Student: An arginine projects from a helix at this site, with aromatic side chains for neighbours. It belongs to the target, a DinB-like domain-containing protein from Deinococcus, and the binder is a nanobody.

Target sequence: MPEELAHYRSRGARALVLLHEQQLRQCVEAVKQAKAQGISLPITAEEHYQSLDVLLHHILRSARIYLLRICQNLKLPTPEIGPVPDIGNLPTQTDQYLDDLLARWRLPLAAVTDAQMEPDPELYFAGMPYWVDAMLEHAVMHPVRHEFQLRELMRQG

Starting nanobody: EVQLVESGGGLVQPGGSLRLSCAASGRTDDIAFVGWFRQAPGQEREFVALIDLLFDVTDYSDSAKGRFTISRDNAKNTVYLQMNSLKPEDTGVYFCAANVVTGRRFEYWGQGTQVTVSS

Predicted structure:
Amino acid sequence: MPEELAHYRSRGARALVLLHEQQLRQCVEAVKQAKAQGISLPITAEEHYQSLDVLLHHILRSARIYLLRICQNLKLPTPEIGPVPDIGNLPTQTDQYLDDLLARWRLPLAAVTDAQMEPDPELYFAGMPYWVDAMLEHAVMHPVRHEFQLRELMRQG
Amino acid sequence: EVQLVESGGGLVQPGGSLRLSCAASGRTDDIAFVGWFRQAPGQEREFVALIDLLFDVTDYSDSAKGRFTISRDNAKNTVYLQMNSLKPEDTGVYFCAANVVTGRRFEYWGQGTQVTVSS
Repeated sequence: MPEELAHYRSRGARALVLLHEQQLRQCVEAVKQAKAQGISLPITAEEHYQSLDVLLHHILRSARIYLLRICQNLKLPTPEIGPVPDIGNLPTQTDQYLDDLLARWRLPLAAVTDAQMEPDPELYFAGMPYWVDAMLEHAVMHPVRHEFQLRELMRQG
Repeated sequence: EVQLVESGGGLVQPGGSLRLSCAASGRTDDIAFVGWFRQAPGQEREFVALIDLLFDVTDYSDSAKGRFTISRDNAKNTVYLQMNSLKPEDTGVYFCAANVVTGRRFEYWGQGTQVTVSS
């Protein structure tokens, strides 16, 4: 098969961008499936679990913020990713927003080098690594965690 | 454009408590960090506490650790600073500031709220 994003200078950045795209699409599909099954979210202190549309908004907003923060930390031009649609518009606008978001995700990190992926003490804050590699790994794992939780709920119902 | 408004300051006796609020409006989706800073008369503005709104990671100055707690309510776009065991040295104007992902670090500041700790 042809190699997607072959122009990326860093194999690690390329892999994490593609994995993020795959995992975010899977997570959004899991939300749609949970909505179709009428799954009720458990009552928790976590505000993102008030409804499936609130959770979906959170997931999409987080994906946008990860990329914007990575670009800010690298002093790259700000990606032009619009705000997530209001919760009431998600049933009709999620698919187009997701496609636009992920298309924008593919652009700004193509020239990132392996050196720029490495730990950077100036990007370490309060026990948290904010350098590119760490931020990309968090971006990938965020939808993975939410999908896992949703699929557990769907198996119980 | 982000706008920040502090509230909750006032006069309190040593050992007392106050809860400060930082209400955000405007383009709040772009806010990554919110911090609290304070300034006593004739002193430089100093860091008090910080929260990362994506990871819920918090940090505190040495003088705030163990006494102050920063928290948030995303539904109200508000960040709080719970200040316990207040000392006269905590007296000053408390400002909240926001780091937005599209701008410079801590580019946006509120007007401040006065905290006075005295007998």

Where does the arginine fit in?

Tutor: It is Arg69, numbering each chain sequentially, nanobody included. The target's helices also present Arg61, Arg64, Ile65, Tyr66, Gln72 and His138, while a loop carries Phe125 through Tyr130. All structures and binding effects here are predictions and could be mistaken. Each trial changes the parent, the best nanobody so far.

Student: The first trial is D30W+V57I. Asp30 in CDR1 forms a salt bridge with target Arg64, and Val57 in CDR2 rests on target Ala126 and Met128. How does this alter recognition?

Tutor: Predicted recognition worsens greatly, and no reliable binding arrangement emerges. Tryptophan cannot keep the salt bridge, a plausible cost, but the two changes cannot be separated.

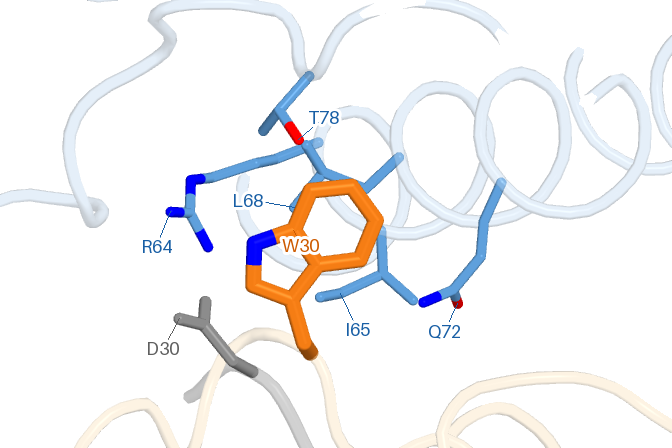
D30W beside target Arg64, Ile65 and Leu68, with the old side chain gray, the new orange and target residues blue. Each close-up shows one of several predicted models, with close polar atoms joined by dashes; the description keeps to bonds found in a majority of the models.

Student: Does T28L+V100W represent an improvement? Thr28 in CDR1 grazes target Arg61, and the backbone of Val100 in CDR3 hydrogen-bonds to target Gln72.

Tutor: No, a large predicted regression, again without a trustworthy structure. Either bulkier side chain might disturb its loop, but no contacts show that.

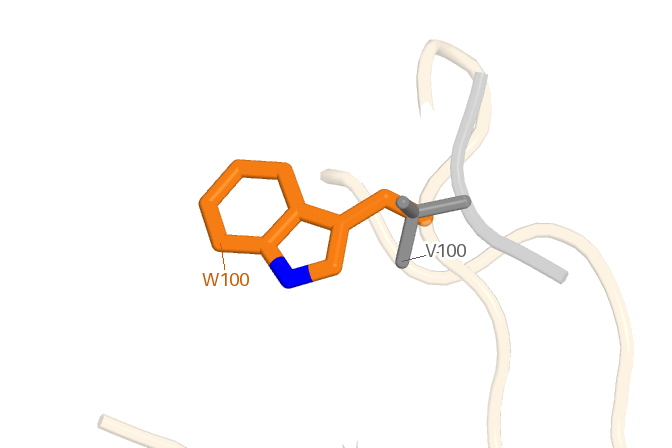
V100W, with no target residue near enough to draw.

Student: In CDR1, Ala32 lies against target Arg69, and Phe33 against target Arg69, Phe125 and Tyr130. Should I expect A32D+F33L to leave binding intact?

Tutor: Expect a change for the better, and this becomes the parent. Asp32 adds a salt bridge to Arg69, while Leu33 only brushes Arg69 and Tyr130. The binder's Asn99 gains a hydrogen bond to target Gln72, though its Asp29 loses a salt bridge to target Arg61. A second carboxylate alongside the binder's Asp52 plausibly suits Arg69, but neither change is tested alone.

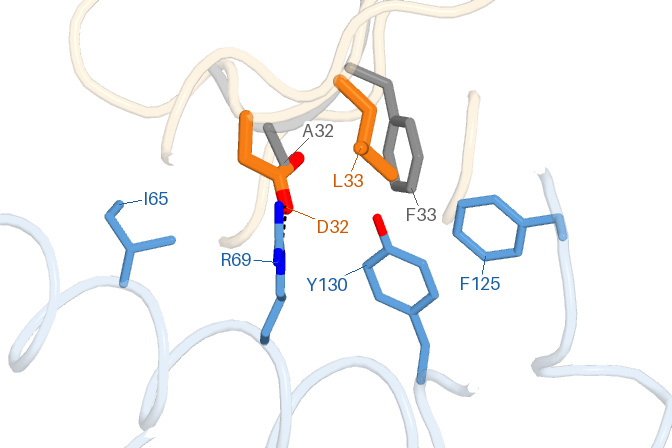
A32D+F33L with target Ile65, Arg69, Phe125 and Tyr130.

Student: Gly103 in CDR3 hydrogen-bonds to target Gln72 through its backbone. What does G103A do to recognition?

Tutor: Predicted recognition is essentially unchanged, so the parent stays. Ala103 keeps the bond, presumably because a methyl group fits without displacing the backbone.

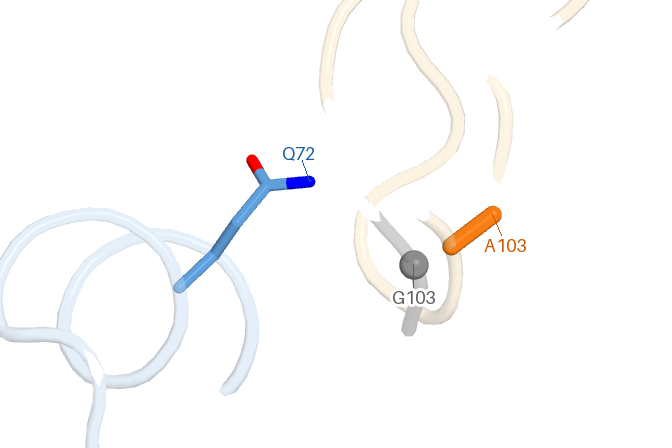
G103A with target Gln72.

Student: The binder's Val57 now leans on target Met128. Is V57S an improvement?

Tutor: No, modelled binding is neither better nor worse, and valine stays. Serine hardly reaches Met128, and the binder's Asp52 loses its hydrogen bond to target Tyr130. The Met128 contact seems to contribute little.

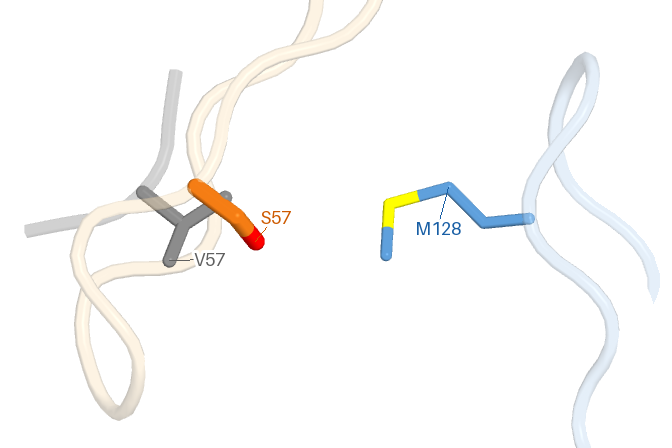
V57S with target Met128.

Student: Phe55 in CDR2 sits against target Tyr66. Would F55L leave binding intact or change it?

Tutor: Change it for the better, by prediction, so F55L joins A32D+F33L in the parent. Leu55 touches both Tyr66 and target His138, and the binder's Asp59 gains a hydrogen bond to the backbone of target Gly127. A smaller, branched hydrophobe may settle here more easily than a flat ring.

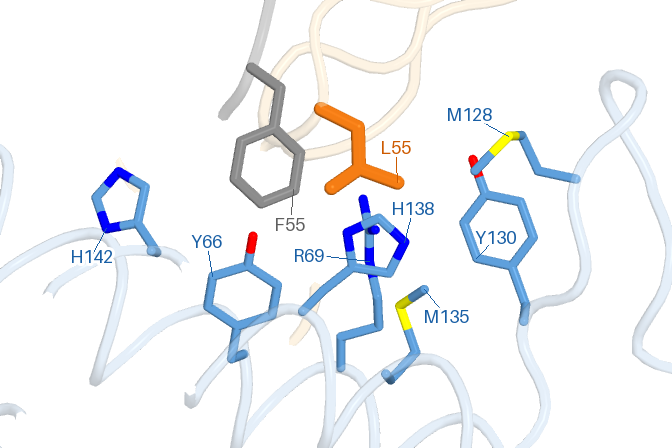
F55L among target Tyr66, Met128, Tyr130, Met135 and His138.

Student: In this parent, Leu33 nestles against target Phe125 and Tyr130. How does L33Y affect recognition?

Tutor: It worsens sharply in the prediction. Tyr33 keeps only Phe125, and the binder's Asp59 and Asn99 lose their hydrogen bonds to target Gly127 and Gln72. The larger ring probably shifts how the nanobody sits.

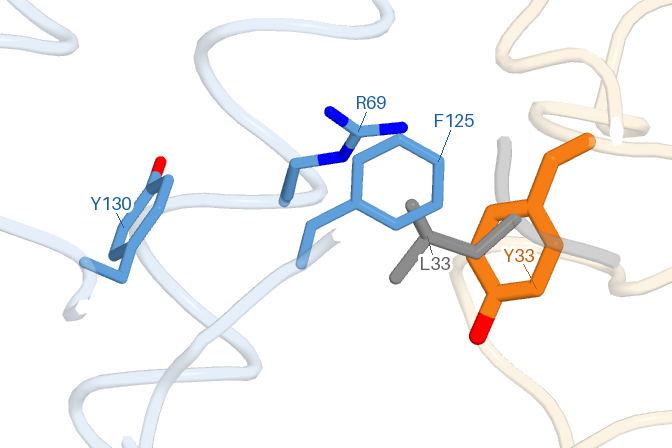
L33Y with target Arg69, Phe125 and Tyr130.

Student: Does I31L+T58S improve on the parent? Ile31 in CDR1 just reaches target Arg61, and Thr58 in CDR2 just reaches target Ala126.

Tutor: No, it is a large computed regression. Leu31 makes a backbone hydrogen bond to Arg61, Ser58 has no lasting contact, and the bonds from binder Asp59 and Asn99 vanish. Both original residues branch close to the backbone and may support the loops' shape, but that is conjecture.

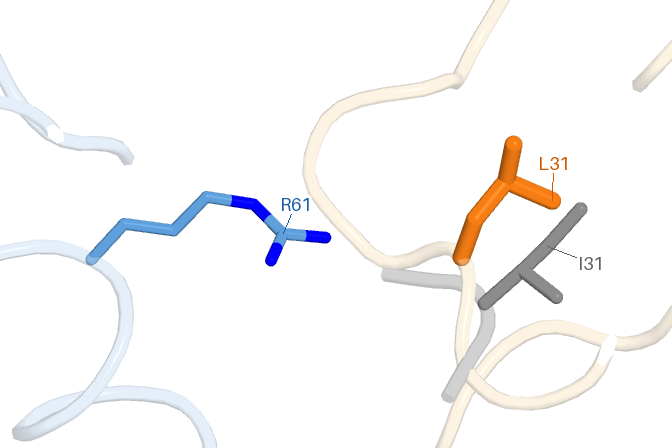
I31L with target Arg61.

Student: Leu33 touches target Phe125 and Tyr130, while Leu54 in CDR2 covers target Ser62, Ile65, Tyr66 and Arg69. Should binding stay intact with L33I+L54E?

Tutor: Expect it to become much worse. Ile33 misses Tyr130. Glu54 gains a salt bridge to target Arg61 and a hydrogen bond to Ser62, but leaves Tyr66 and Arg69. New polar bonds apparently cannot repay the lost packing, though either change could be responsible.

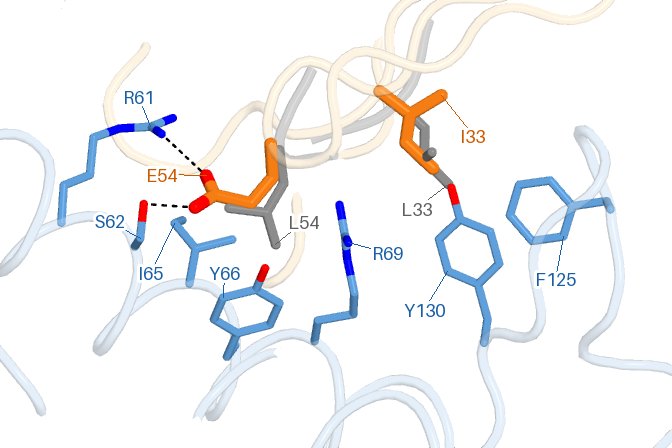
L33I+L54E with target Arg61, Ser62, Tyr66, Phe125 and Tyr130.

Student: In CDR2, Asp52 forms a salt bridge with target Arg69 and a hydrogen bond with target Tyr130. Asp59 touches target Ala126 and bonds to the Gly127 backbone. How does D52E+D59M alter recognition?

Tutor: Predicted recognition falls steeply, with no dependable placement on the target. Glutamate keeps the charge but may overshoot, and methionine is a poor hydrogen-bond partner. Either could matter.

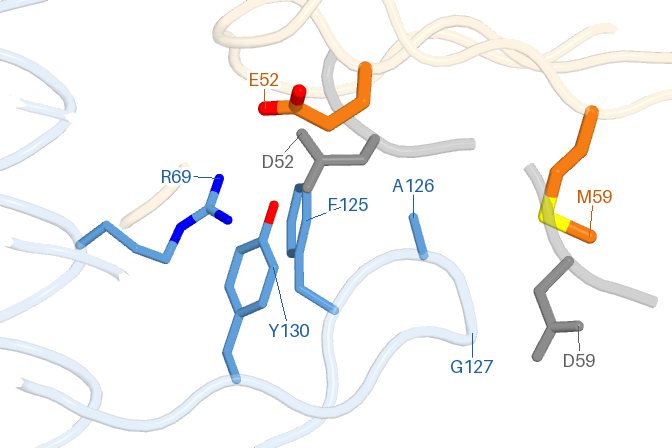
D52E+D59M with target Arg69, Ala126, Gly127 and Tyr130.

Student: Is D32W+L54F an improvement? The binder's Asp32 pairs with target Arg69, and its Leu54 lies across target Ser62, Ile65, Tyr66 and Arg69.

Tutor: No, a major predicted regression, with no credible complex. A salt bridge is removed and two large aromatics may crowd the helix, but their effects are inseparable.

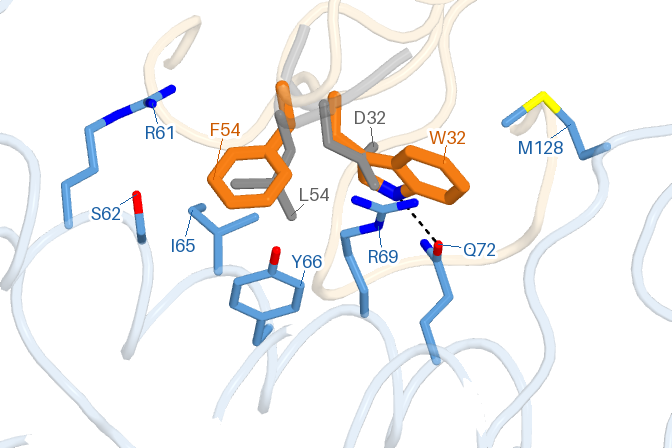
D32W+L54F with target Ile65, Tyr66, Arg69 and Gln72.

Student: L33F+V57A restores the starting phenylalanine. The parent's Leu33 contacts target Phe125 and Tyr130, and its Val57 contacts target Met128. Is binding left intact?

Tutor: It is expected to change greatly for the worse. Phe33 trades Tyr130 for target Ala126, Ala57 scarcely meets Met128, and binder Asp59 and Asn99 lose their hydrogen bonds. Since serine is tolerated at 57 and L33Y causes similar losses, the ring is the likelier cause.

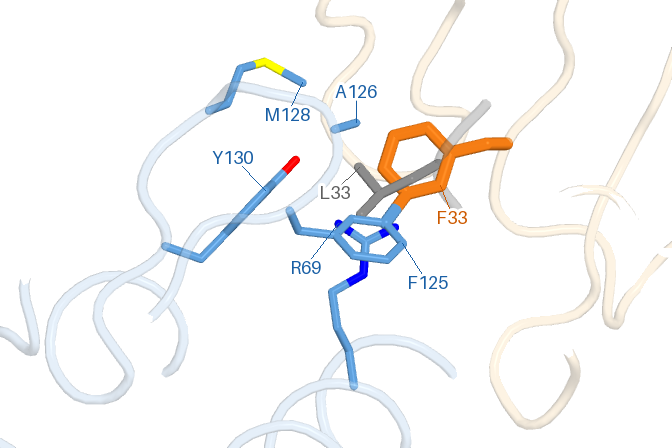
L33F with target Arg69, Phe125, Ala126 and Tyr130.

Student: What does D52V do to recognition? It replaces the binder aspartate linking target Arg69 and Tyr130.

Tutor: Recognition is predicted to worsen severely, and no convincing arrangement remains. Valine offers neither a salt bridge nor a side-chain hydrogen bond, so this single change suggests that Asp52 anchors the interface.

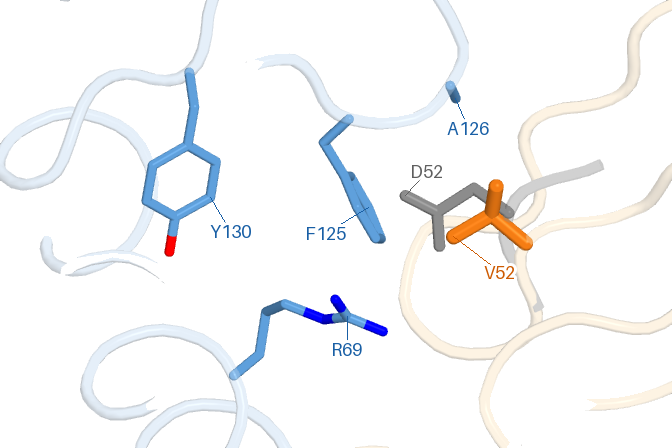
D52V with target Arg69, Phe125 and Tyr130.

Student: Does D59E represent an improvement? The binder's Asp59 touches target Ala126 and bonds to the backbone of target Gly127.

Tutor: No, predicted binding is about the same, so aspartate stays. Glu59 gives up the hydrogen bond but rests on Ala126 and target Met128. That bond looks dispensable, which shifts suspicion in D52E+D59M toward position 52, although methionine is never tested alone.

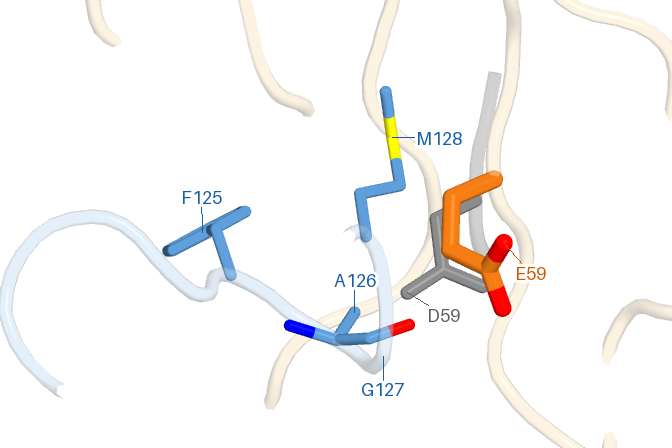
D59E with target Ala126, Gly127 and Met128.

Student: Should I expect L54N+V100Y to change binding? The binder's Leu54 spans target Ser62, Ile65, Tyr66 and Arg69, and its Val100 backbone bonds to target Gln72.

Tutor: Yes, much for the worse in the prediction. Asn54 hydrogen-bonds to target Arg61 but retains only Ile65 of its old neighbours. Tyr100 makes no stable contact, and binder Asn99 also lets go of Gln72. Lost helix packing and a disturbed CDR3 could both contribute.

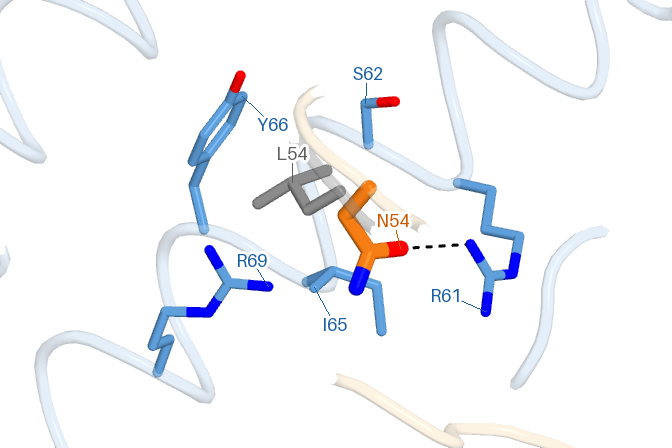
L54N with target Arg61, Ile65, Tyr66 and Arg69.

Student: How does D52Q+R105V alter recognition? The binder's Asp52 holds target Arg69 and Tyr130, and Arg105 in CDR3 lies on target Phe125.

Tutor: Predicted recognition worsens greatly, leaving no reliable complex. Glutamine can hydrogen-bond but is longer and uncharged. That fits the other results at 52, though shortening Arg105 may also cost something.

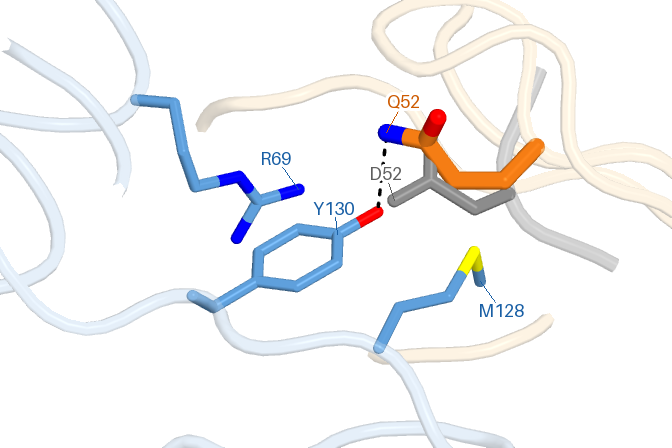
D52Q with target Arg69, Met128 and Tyr130.

Student: The binder's Leu55 contacts target Tyr66 and His138. Is L55A an improvement?

Tutor: No, a predicted regression. Ala55 has no consistent contact with the target. Alanine seems too short and phenylalanine less well fitted, so an intermediate size appears to suit this spot.

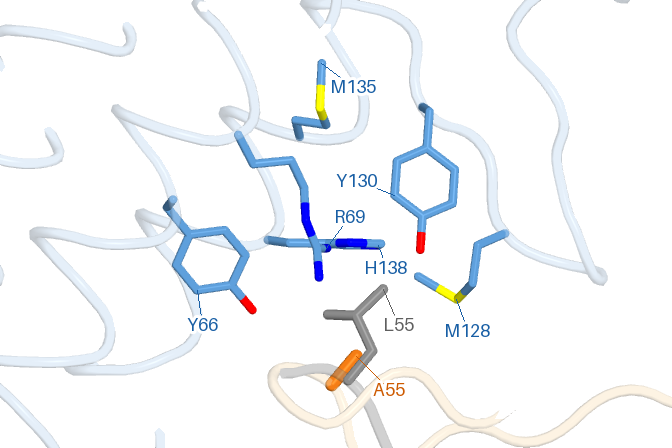
L55A with target Tyr66, Met135 and His138.

Student: Which design is best overall?

Tutor: A32D+F33L+F55L, whose predicted binding is far better than the starting nanobody's, with a confidently modelled interface.

Final sequence: EVQLVESGGGLVQPGGSLRLSCAASGRTDDIDLVGWFRQAPGQEREFVALIDLLLDVTDYSDSAKGRFTISRDNAKNTVYLQMNSLKPEDTGVYFCAANVVTGRRFEYWGQGTQVTVSS

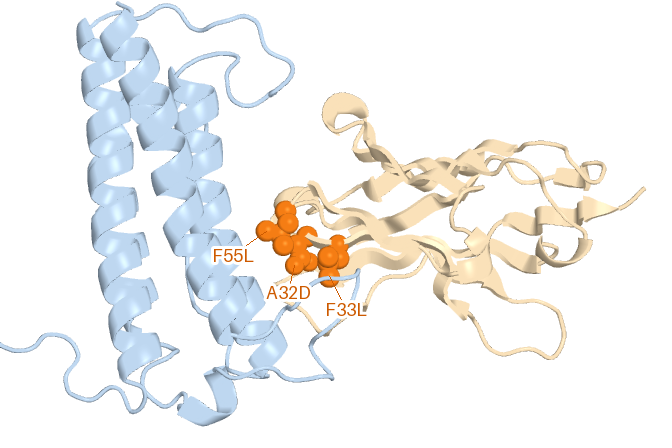
The final complex, target pale blue and binder pale orange, with side chains that differ from the start as orange spheres.

Student: So what does this target want from a binder?

Tutor: The predictions favor short carboxylates around target Arg69: binder Asp52, which also bonds to target Tyr130, and probably Asp32. They favor leucine at binder position 33 against target Phe125 and Tyr130, at 55 against Tyr66 and His138, and at 54 along the helix, though 54 is only changed in pairs. Binder Asp30 pairs with target Arg64, Val101 packs on target Ile65, Leu68 and Arg69, and CDR3 holds target Gln72 through Asn99 and backbone bonds. Positions 57, 59 and 103 tolerate the modest single changes tried.

The predictions argue against replacing Asp52, putting an aromatic ring at 33 or shrinking 55 to alanine. Less certainly, they disfavor bulky aromatics at 30, 32, 54 and 100, and trading the packing of Leu54 for polar bonds to target Arg61.